Engineer: The target is an acyl carrier protein from an unclassified Streptomyces.

Target sequence: MYERLKAIMVDVLLLESGRVRPDATLEQAGVDSLTVVELSLVLSQHHGIEISDDELIELDTVADIAALMEQRTPPPASPADGRGGAVAAAPPQAQVRR

Starting nanobody, numbered sequentially along the chain: QVQLQESGGGLVQAGESLRLSCAASGGKLYFYLMGWFRQAPGKEREFVASIRWSDGKTYAMDFVKGRFTISRDNSKNTLYLQMNSLKPEDTAVYYCAATRGGLYVTAPEDYKYWGQGTQVTVSS

Computed backbone of the complex, before any changes:
């Protein structure tokens, strides 16, 4: 997720690549009044990730944005996703039938 | 939530100077565009000047260029408007405002947070 975010920040928002680092604050990365609004808009319109500019300004680092993006990324539509099943460890039907 | 409080208004003679202050609290001003507006009696609120907090870049209307200077003190979270060579037509309530957006956002409806205003009266 971080590399996807860095690509947006550098290639779409035209922030300086050397300033965009996981431990950089939004200020250190060059995010300002305009680019925070633009980032929120790009995430919503082009990536289907709903994070408001009000929420973005409360985050500390670029890595925090990437973590919130992961949390807000729509889950896979397929229930047969093998990685999704591994999280539960037990079959859902077995727990429900109790 | 950003909270804004203006001060420094008053009665002055034409040709004199006045400095307005706007104390800001409750937010990270770095991510904001800050501005001054004014409203004369019977008139609509009009844009005066703005400053992008992140880098201090400013924009001002032509009618105040050379006379009014917007500035900030980052350490005090305070916005200023230095008004020189004041004229009777500068008489108005002056408002501090804040929003997020580009430097050239000038419409009052695009600013999210407002102070209560401070009266400036310029007599002949």
């Amino acid at each position: 997720m971080y590399e996807r975010l860095k690509a947006i920040m550098v290639d779409v928002l035209l922030l300086e690549s050397g300033r965009v680092r996981p431990d950089a604050t939004l200020e250190q990365a060059g995010v300002d009044s305009l680019t925070v609004v633009e980032l929120s808009l790009v995430l919503s319109q082009h990536h289907g990730i709903e994070i408001s500019d009000d929420e973005l300004i409360e985050l500390d680092t670029v890595a925090d944005i990437a973590a919130l993006m992961e949390q807000r990324t729509p889950p896979p539509a397929s229930p047969a996703d093998g990685r999704g099943g591994a999280v539960a460890a037990a079959p859902p039907q077995a727990q429900v039938r109790r | 939530q950003v909270q804004l409080q203006e001060s420094g208004g008053g009665l002055v003679q034409a040709g004199e100077s006045l400095r307005l202050s706007c104390a800001a609290s409750g937010g990270k001003l770095y991510f904001y565009l800050m501005g001054w507006f004014r409203q004369a009696p019977g008139k609509e609120r009009e844009f005066v000047a703005s400053i992008r907090w992140s880098d201090g870049k400013t924009y001002a209307m032509d009618f105040v260029k050379g006379r009014f200077t917007i500035s900030r003190d980052n350490s005090k979270n305070t916005l200023y408007l230095q008004m020189n060579s004041l004229k009777p037509e500068d008489t108005a309530v002056y408002y501090c405002a804040a929003t997020r957006g580009g430097l050239y956002v000038t419409a009052p409806e695009d600013y999210k947070y407002w102070g209560q205003g401070t009266q400036v009266t310029v007599s002949s």

Analyst: All structures and binding outcomes here are computed, not measured.

Engineer: The first step is binder Gly101 to Met, in CDR3. The glycine backbone hydrogen-bonds to target Ser33. Is the variant predicted to bind more poorly than the starting design, our template?

Analyst: Yes, far more poorly. No reliable pose emerges, perhaps because such a close backbone approach leaves no room for a long side chain.

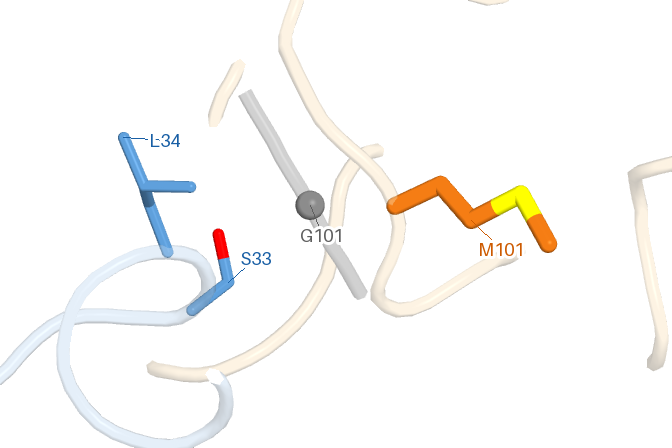
Gly101 to Met near target Ser33 and Leu34, with the old residue gray, the new one orange and the target blue. These views use one predicted model apiece and draw its polar contacts as dashes; the text follows the consensus of the predictions, so the two can differ.

Engineer: Binder Ser54, in CDR2, grazes target Asp32. Is Ser54 to Asp a predicted upgrade or downgrade?

Analyst: A downgrade. Binder Phe31 gains packing on Asp32 and binder Arg52 forms a salt bridge to it, but the new aspartate puts two negative charges close together, which probably costs more.

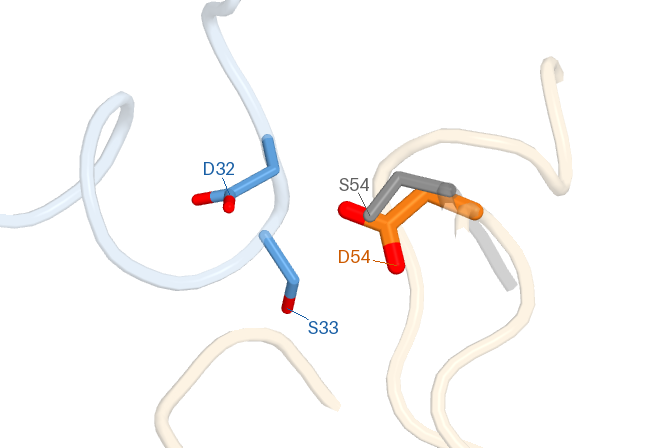
Ser54 to Asp near target Asp32 and Ser33.

Engineer: In CDR1, binder Phe31 packs against target Leu26, Val31 and Ile57, and its backbone bonds to target Ser33. Is Phe31 to Val likely to hurt binding?

Analyst: Yes, the predicted loss is large, with no dependable pose. Valine is hydrophobic but probably too short to span those three nonpolar residues.

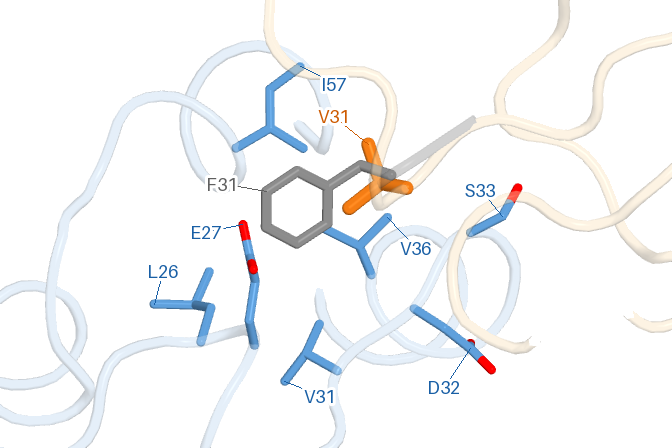
Phe31 to Val, overlaid on the template pose, near target Leu26, Val31 and Ile57.

Engineer: With the same contacts at stake, is Phe31 to Tyr expected to gain binding?

Analyst: No, it is predicted to lose binding. Tyrosine keeps target Leu26, Ile57 and the Ser33 bond, but no longer packs on Val31. Its hydroxyl may fit awkwardly in this greasy patch.

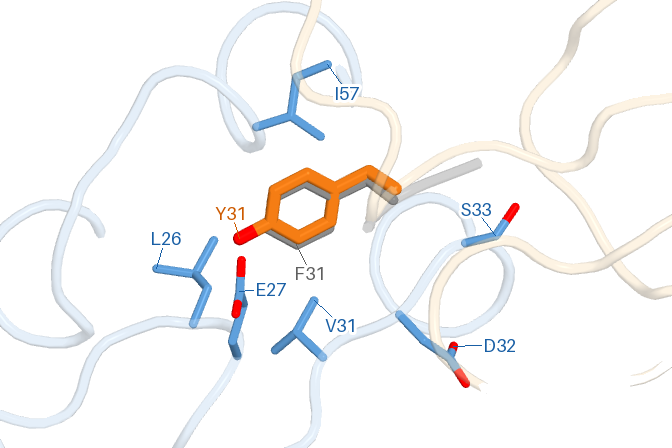
Phe31 to Tyr near target Leu26, Val31 and Ile57.

Engineer: Phe31 to Gly removes the ring that meets that patch. Is the modelled binding poorer?

Analyst: Yes, much poorer, and the binder cannot be placed with confidence. Glycine offers no side-chain packing and may also loosen the loop.

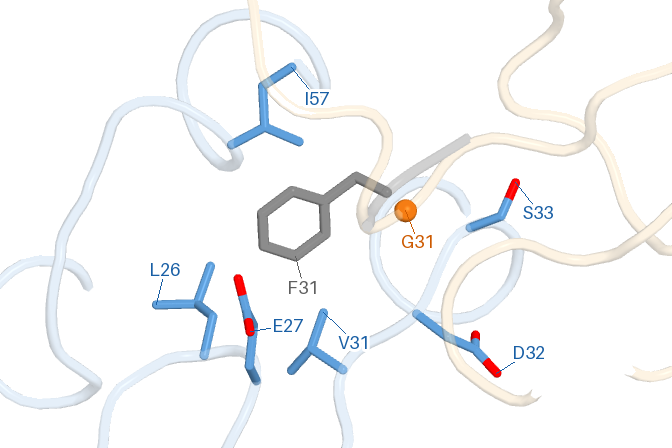
Phe31 to Gly, overlaid on the template pose, near target Leu26, Val31 and Ile57.

Engineer: Back at the light contact with target Asp32, does binder Ser54 to Thr come out as an upgrade or a downgrade?

Analyst: A predicted downgrade, with an uncertain pose. Threonine keeps a hydroxyl, so its extra methyl may be the difficulty, though there are no reliable contacts to show it.

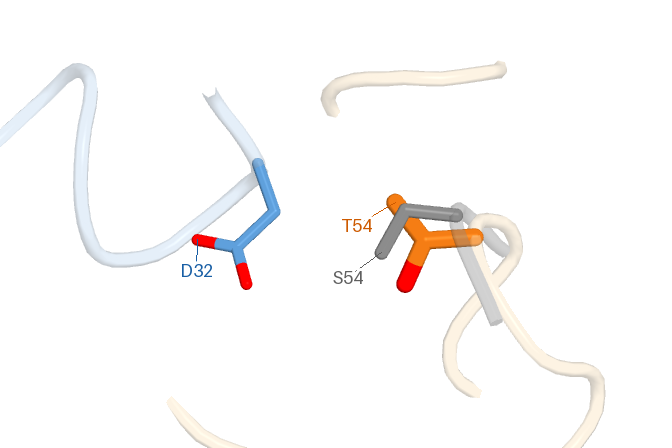
Ser54 to Thr near target Asp32.

Engineer: Binder Arg52, also in CDR2, only brushes target Asp32. Is Arg52 to Asn likely to hurt?

Analyst: No, it should help, and this variant becomes the template. Asparagine lightly touches target Asp32 and Ser33. Binder Phe31 gains packing on Asp32 but loses its backbone bond to Ser33. A compact polar residue may fit more easily, though these small shifts don't clearly explain the gain.

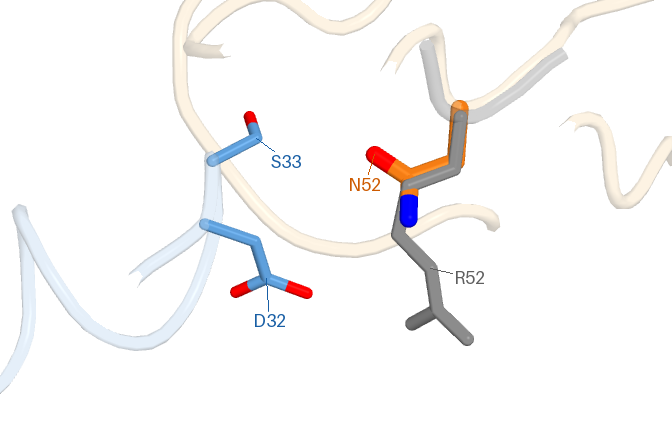
Arg52 to Asn near target Asp32 and Ser33.

Engineer: Binder Tyr32, in CDR1, rests against target Ile57. Should we expect Tyr32 to Phe to gain binding?

Analyst: No, the prediction is a loss. The ring still meets Ile57, so the contacts don't reveal why the hydroxyl matters.

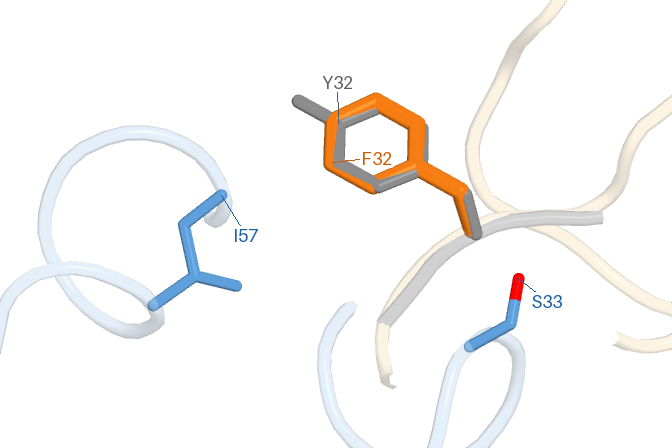
Tyr32 to Phe near target Ser33 and Ile57.

Engineer: The binder's new Asn52 skims target Asp32 and Ser33. Is Asn52 to Tyr predicted to bind more poorly?

Analyst: Yes, by a wide margin. Tyrosine packs on Ser33, while binder Phe31 regains its Ser33 bond and reaches target Val36. However, binder Tyr32 leaves target Ile57, and binder Leu33 loses its backbone bond to Ser33. The bulky ring seems to unseat CDR1.

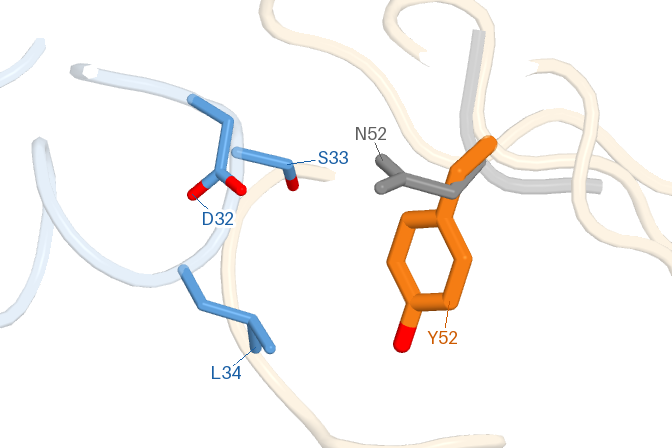
Asn52 to Tyr near target Asp32, Ser33 and Leu34.

Engineer: In CDR3, binder Arg100 lies against target Asp53, Asp54 and Ile57, forming salt bridges with both aspartates. Is Arg100 to Ser a predicted upgrade or downgrade?

Analyst: A large downgrade, without a trustworthy pose. Serine has neither the charge nor the reach that this acidic stretch of helix appears to need.

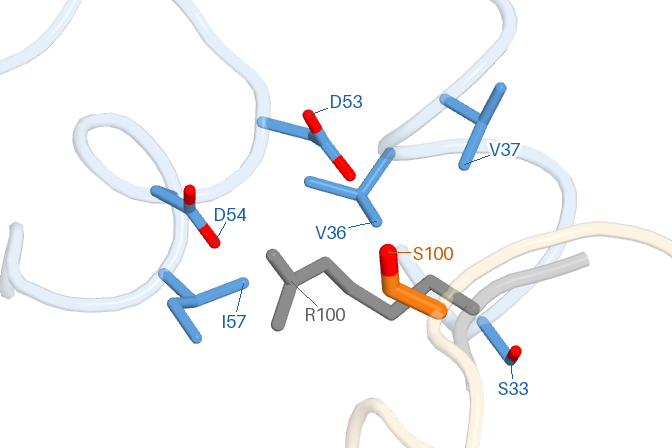
Arg100 to Ser, overlaid on the template pose, near target Asp53, Asp54 and Ile57.

Engineer: In the current template, binder Tyr30 of CDR1 packs on target Glu27 and Asp32. Is Tyr30 to Trp likely to hurt?

Analyst: No, it is predicted to help, so the template now carries Trp30 alongside Asn52. Tryptophan packs on Glu27 and hydrogen-bonds to the backbone of target Val31, and binder Ser54 gains a hydrogen bond to Asp32. The indole probably suits this spot by combining a broad face with an NH donor.

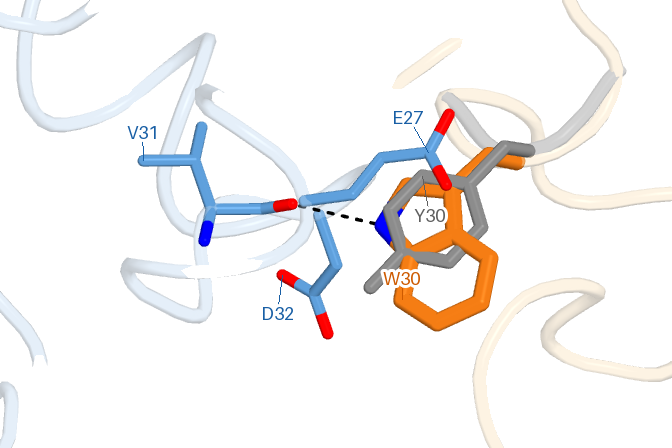
Tyr30 to Trp near target Glu27, Val31 and Asp32.

Engineer: On this template, binder Gly101 hydrogen-bonds to target Ser33, including backbone to backbone. Does Gly101 to Met gain predicted binding here?

Analyst: No, it again loses heavily and yields no credible pose. Crowding against the target helix at Ser33 remains the likely cause.

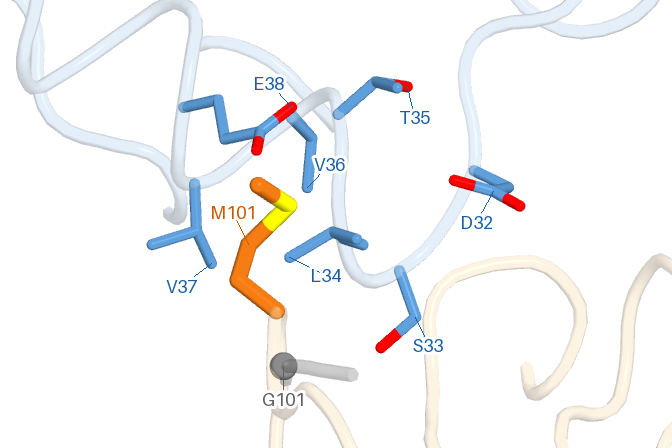
Gly101 to Met, overlaid on the template pose, near target Ser33, Leu34 and Val37.

Engineer: Binder Asn52 to Arg restores the original residue where asparagine brushes target Asp32 and Ser33. Is modelled binding poorer?

Analyst: Yes, poorer. Arginine only grazes Asp32. The binder loses the hydrogen bonds from Leu33 to target Ser33 and from Ser54 to target Asp32, plus the salt bridge from Lys112 to target Asp54. Asparagine may matter mainly by letting other contacts form.

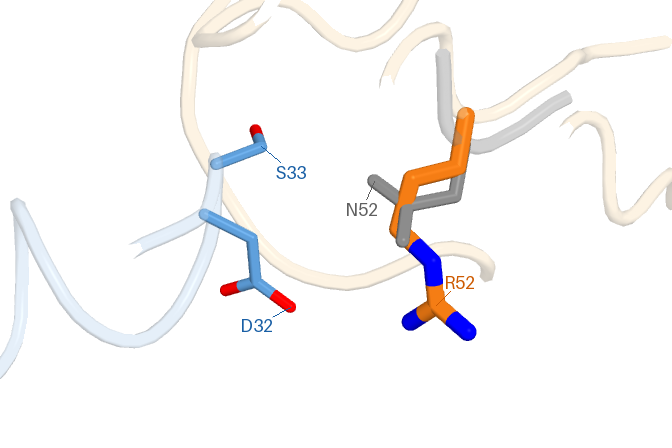
Asn52 to Arg near target Asp32 and Ser33.

Engineer: Binder Leu33, in CDR1, bonds to target Ser33 through its backbone. Is Leu33 to Ser a predicted upgrade or downgrade?

Analyst: A steep downgrade, with no convincing pose. Serine has the same backbone, so that contact doesn't explain it. The leucine side chain may support the binder's own loops.

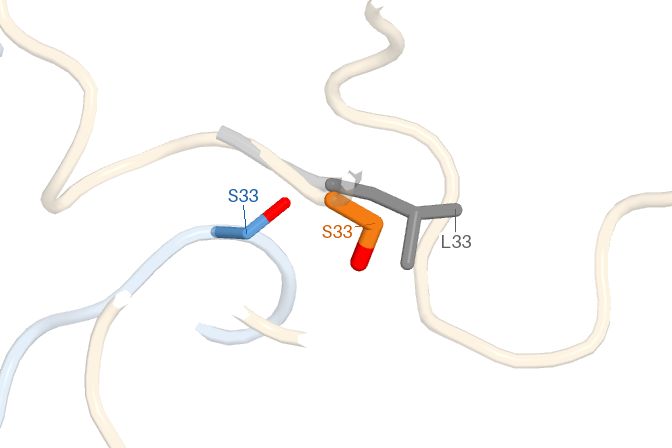
Leu33 to Ser, overlaid on the template pose, near target Ser33.

Engineer: Binder Trp30 packs on target Glu27 and bonds to the target's Val31 backbone. Is Trp30 to Arg likely to hurt?

Analyst: Yes, it likely hurts. Arginine packs on Glu27 and adds a salt bridge to it, but the Val31 bond disappears, as does binder Ser54's bond to target Asp32. The charge pair apparently cannot make up for them.

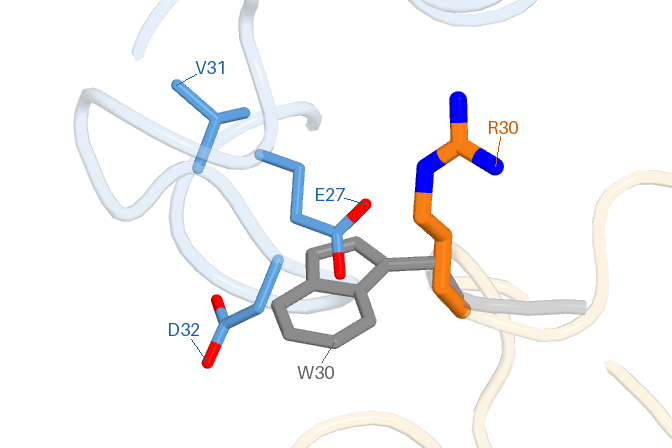
Trp30 to Arg near target Glu27, Val31 and Asp32.

Engineer: Binder Phe31 now covers target Leu26, Val31, Asp32 and Ile57. Is the mutation Phe31 to Met expected to gain binding?

Analyst: No, a large loss is predicted. Methionine trades target Leu26 for Val36 and keeps the rest, but binder Trp30 loses its Val31 bond and binder Tyr32 leaves Ile57. A rigid ring may hold CDR1 in place, consistent with tyrosine being the least damaging replacement.

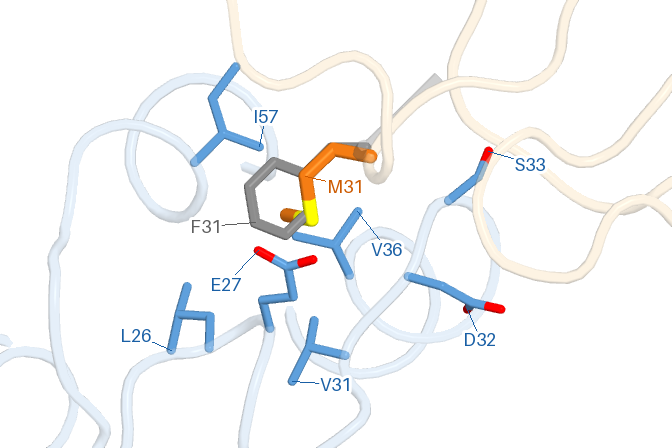
Phe31 to Met near target Leu26, Val31, Val36 and Ile57.

Engineer: Binder Arg100 to Lys keeps a positive charge where arginine pairs with target Asp53 and Asp54 and leans on Ile57. Is predicted binding poorer?

Analyst: Yes, though the drop is smaller than with serine. Both salt bridges survive, but packing on Asp54 goes. Binder Phe31 regains its bond to target Ser33, while binder Ser54 loses its bond to target Asp32. Arginine's broad, flat tip seems to contribute beyond its charge.

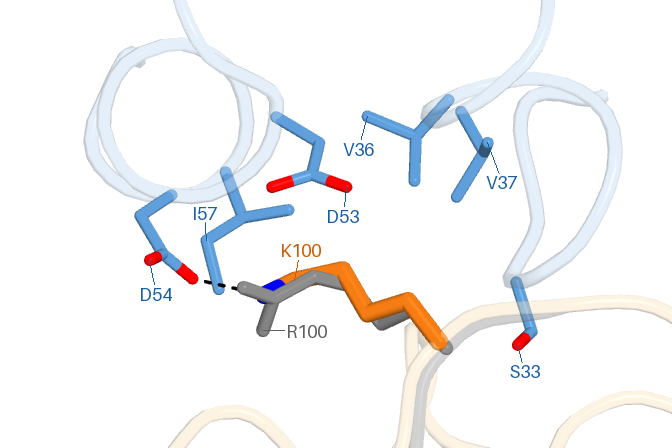
Arg100 to Lys near target Asp53, Asp54 and Ile57.

Engineer: Returning to the ring that meets target Glu27 and the Val31 backbone, is binder Trp30 to Phe a predicted upgrade or downgrade?

Analyst: A downgrade. Phenylalanine still packs on Glu27 but has no donor for Val31, and binder Ser54's bond to target Asp32 also goes. An aromatic ring alone appears insufficient.

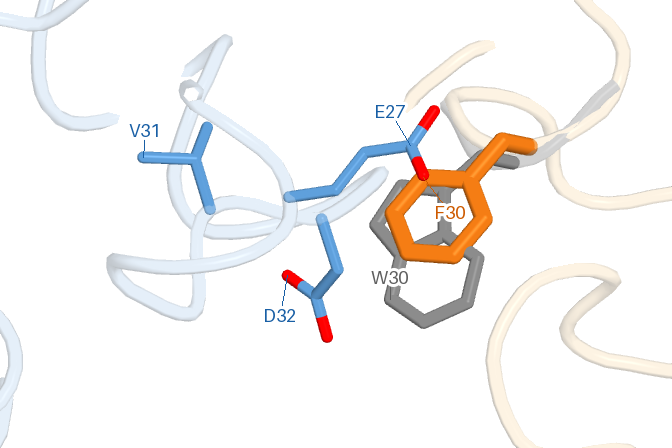
Trp30 to Phe near target Glu27, Val31 and Asp32.

Engineer: Binder Ser54 hydrogen-bonds to target Asp32 in this template. Is Ser54 to Phe likely to hurt?

Analyst: Yes, it is predicted to hurt. The ring packs on target Glu27, Gly30 and Asp32, but the serine's bond is gone. In the binder, Trp30 also loses its Val31 bond, Phe31 its Asp32 contact and Tyr32 its Ile57 contact. The added bulk probably displaces CDR1.

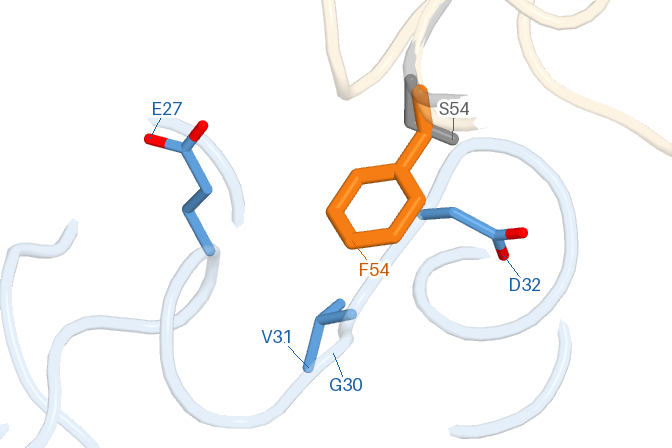
Ser54 to Phe near target Glu27, Gly30 and Asp32.

Engineer: Which design comes out best overall?

Analyst: The one carrying Arg52 to Asn and Tyr30 to Trp. It is predicted to bind far better than the start, with a confidently modelled interface.

Final sequence: QVQLQESGGGLVQAGESLRLSCAASGGKLWFYLMGWFRQAPGKEREFVASINWSDGKTYAMDFVKGRFTISRDNSKNTLYLQMNSLKPEDTAVYYCAATRGGLYVTAPEDYKYWGQGTQVTVSS

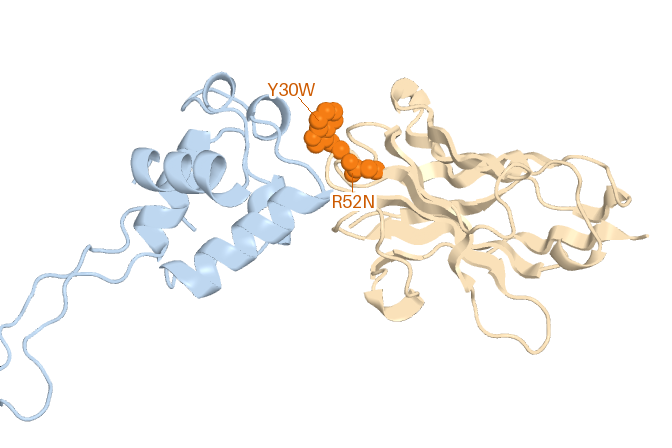
The final complex, with the target pale blue, the binder pale orange and the changed side chains, Trp30 and Asn52, as orange spheres.

Engineer: What does this target want from a binder?

Analyst: The predictions favor two anchors on the binder: Phe31 across the target's nonpolar Leu26, Val31 and Ile57, and Arg100 against its acidic Asp53 and Asp54. Binder Trp30 adds a broad ring on target Glu27 and a donor for the Val31 backbone, while binder Tyr32 covers target Ile57. At target Ser33, the predictions favor close backbone contact from binder Gly101 and Leu33, and beside target Asp32 they favor small, uncharged polar residues, Asn52 and Ser54. Binder Lys28 bonds to the target's Ile57 backbone and Lys112 pairs with its Asp54, though neither is varied here.

The predictions argue against bulk at binder positions 52, 54 and 101, negative charge beside target Asp32, and shrinking binder positions 31, 33 or 100. Even conservative swaps lose predicted binding, and a new contact is often a poor trade when it disturbs those of its neighbors.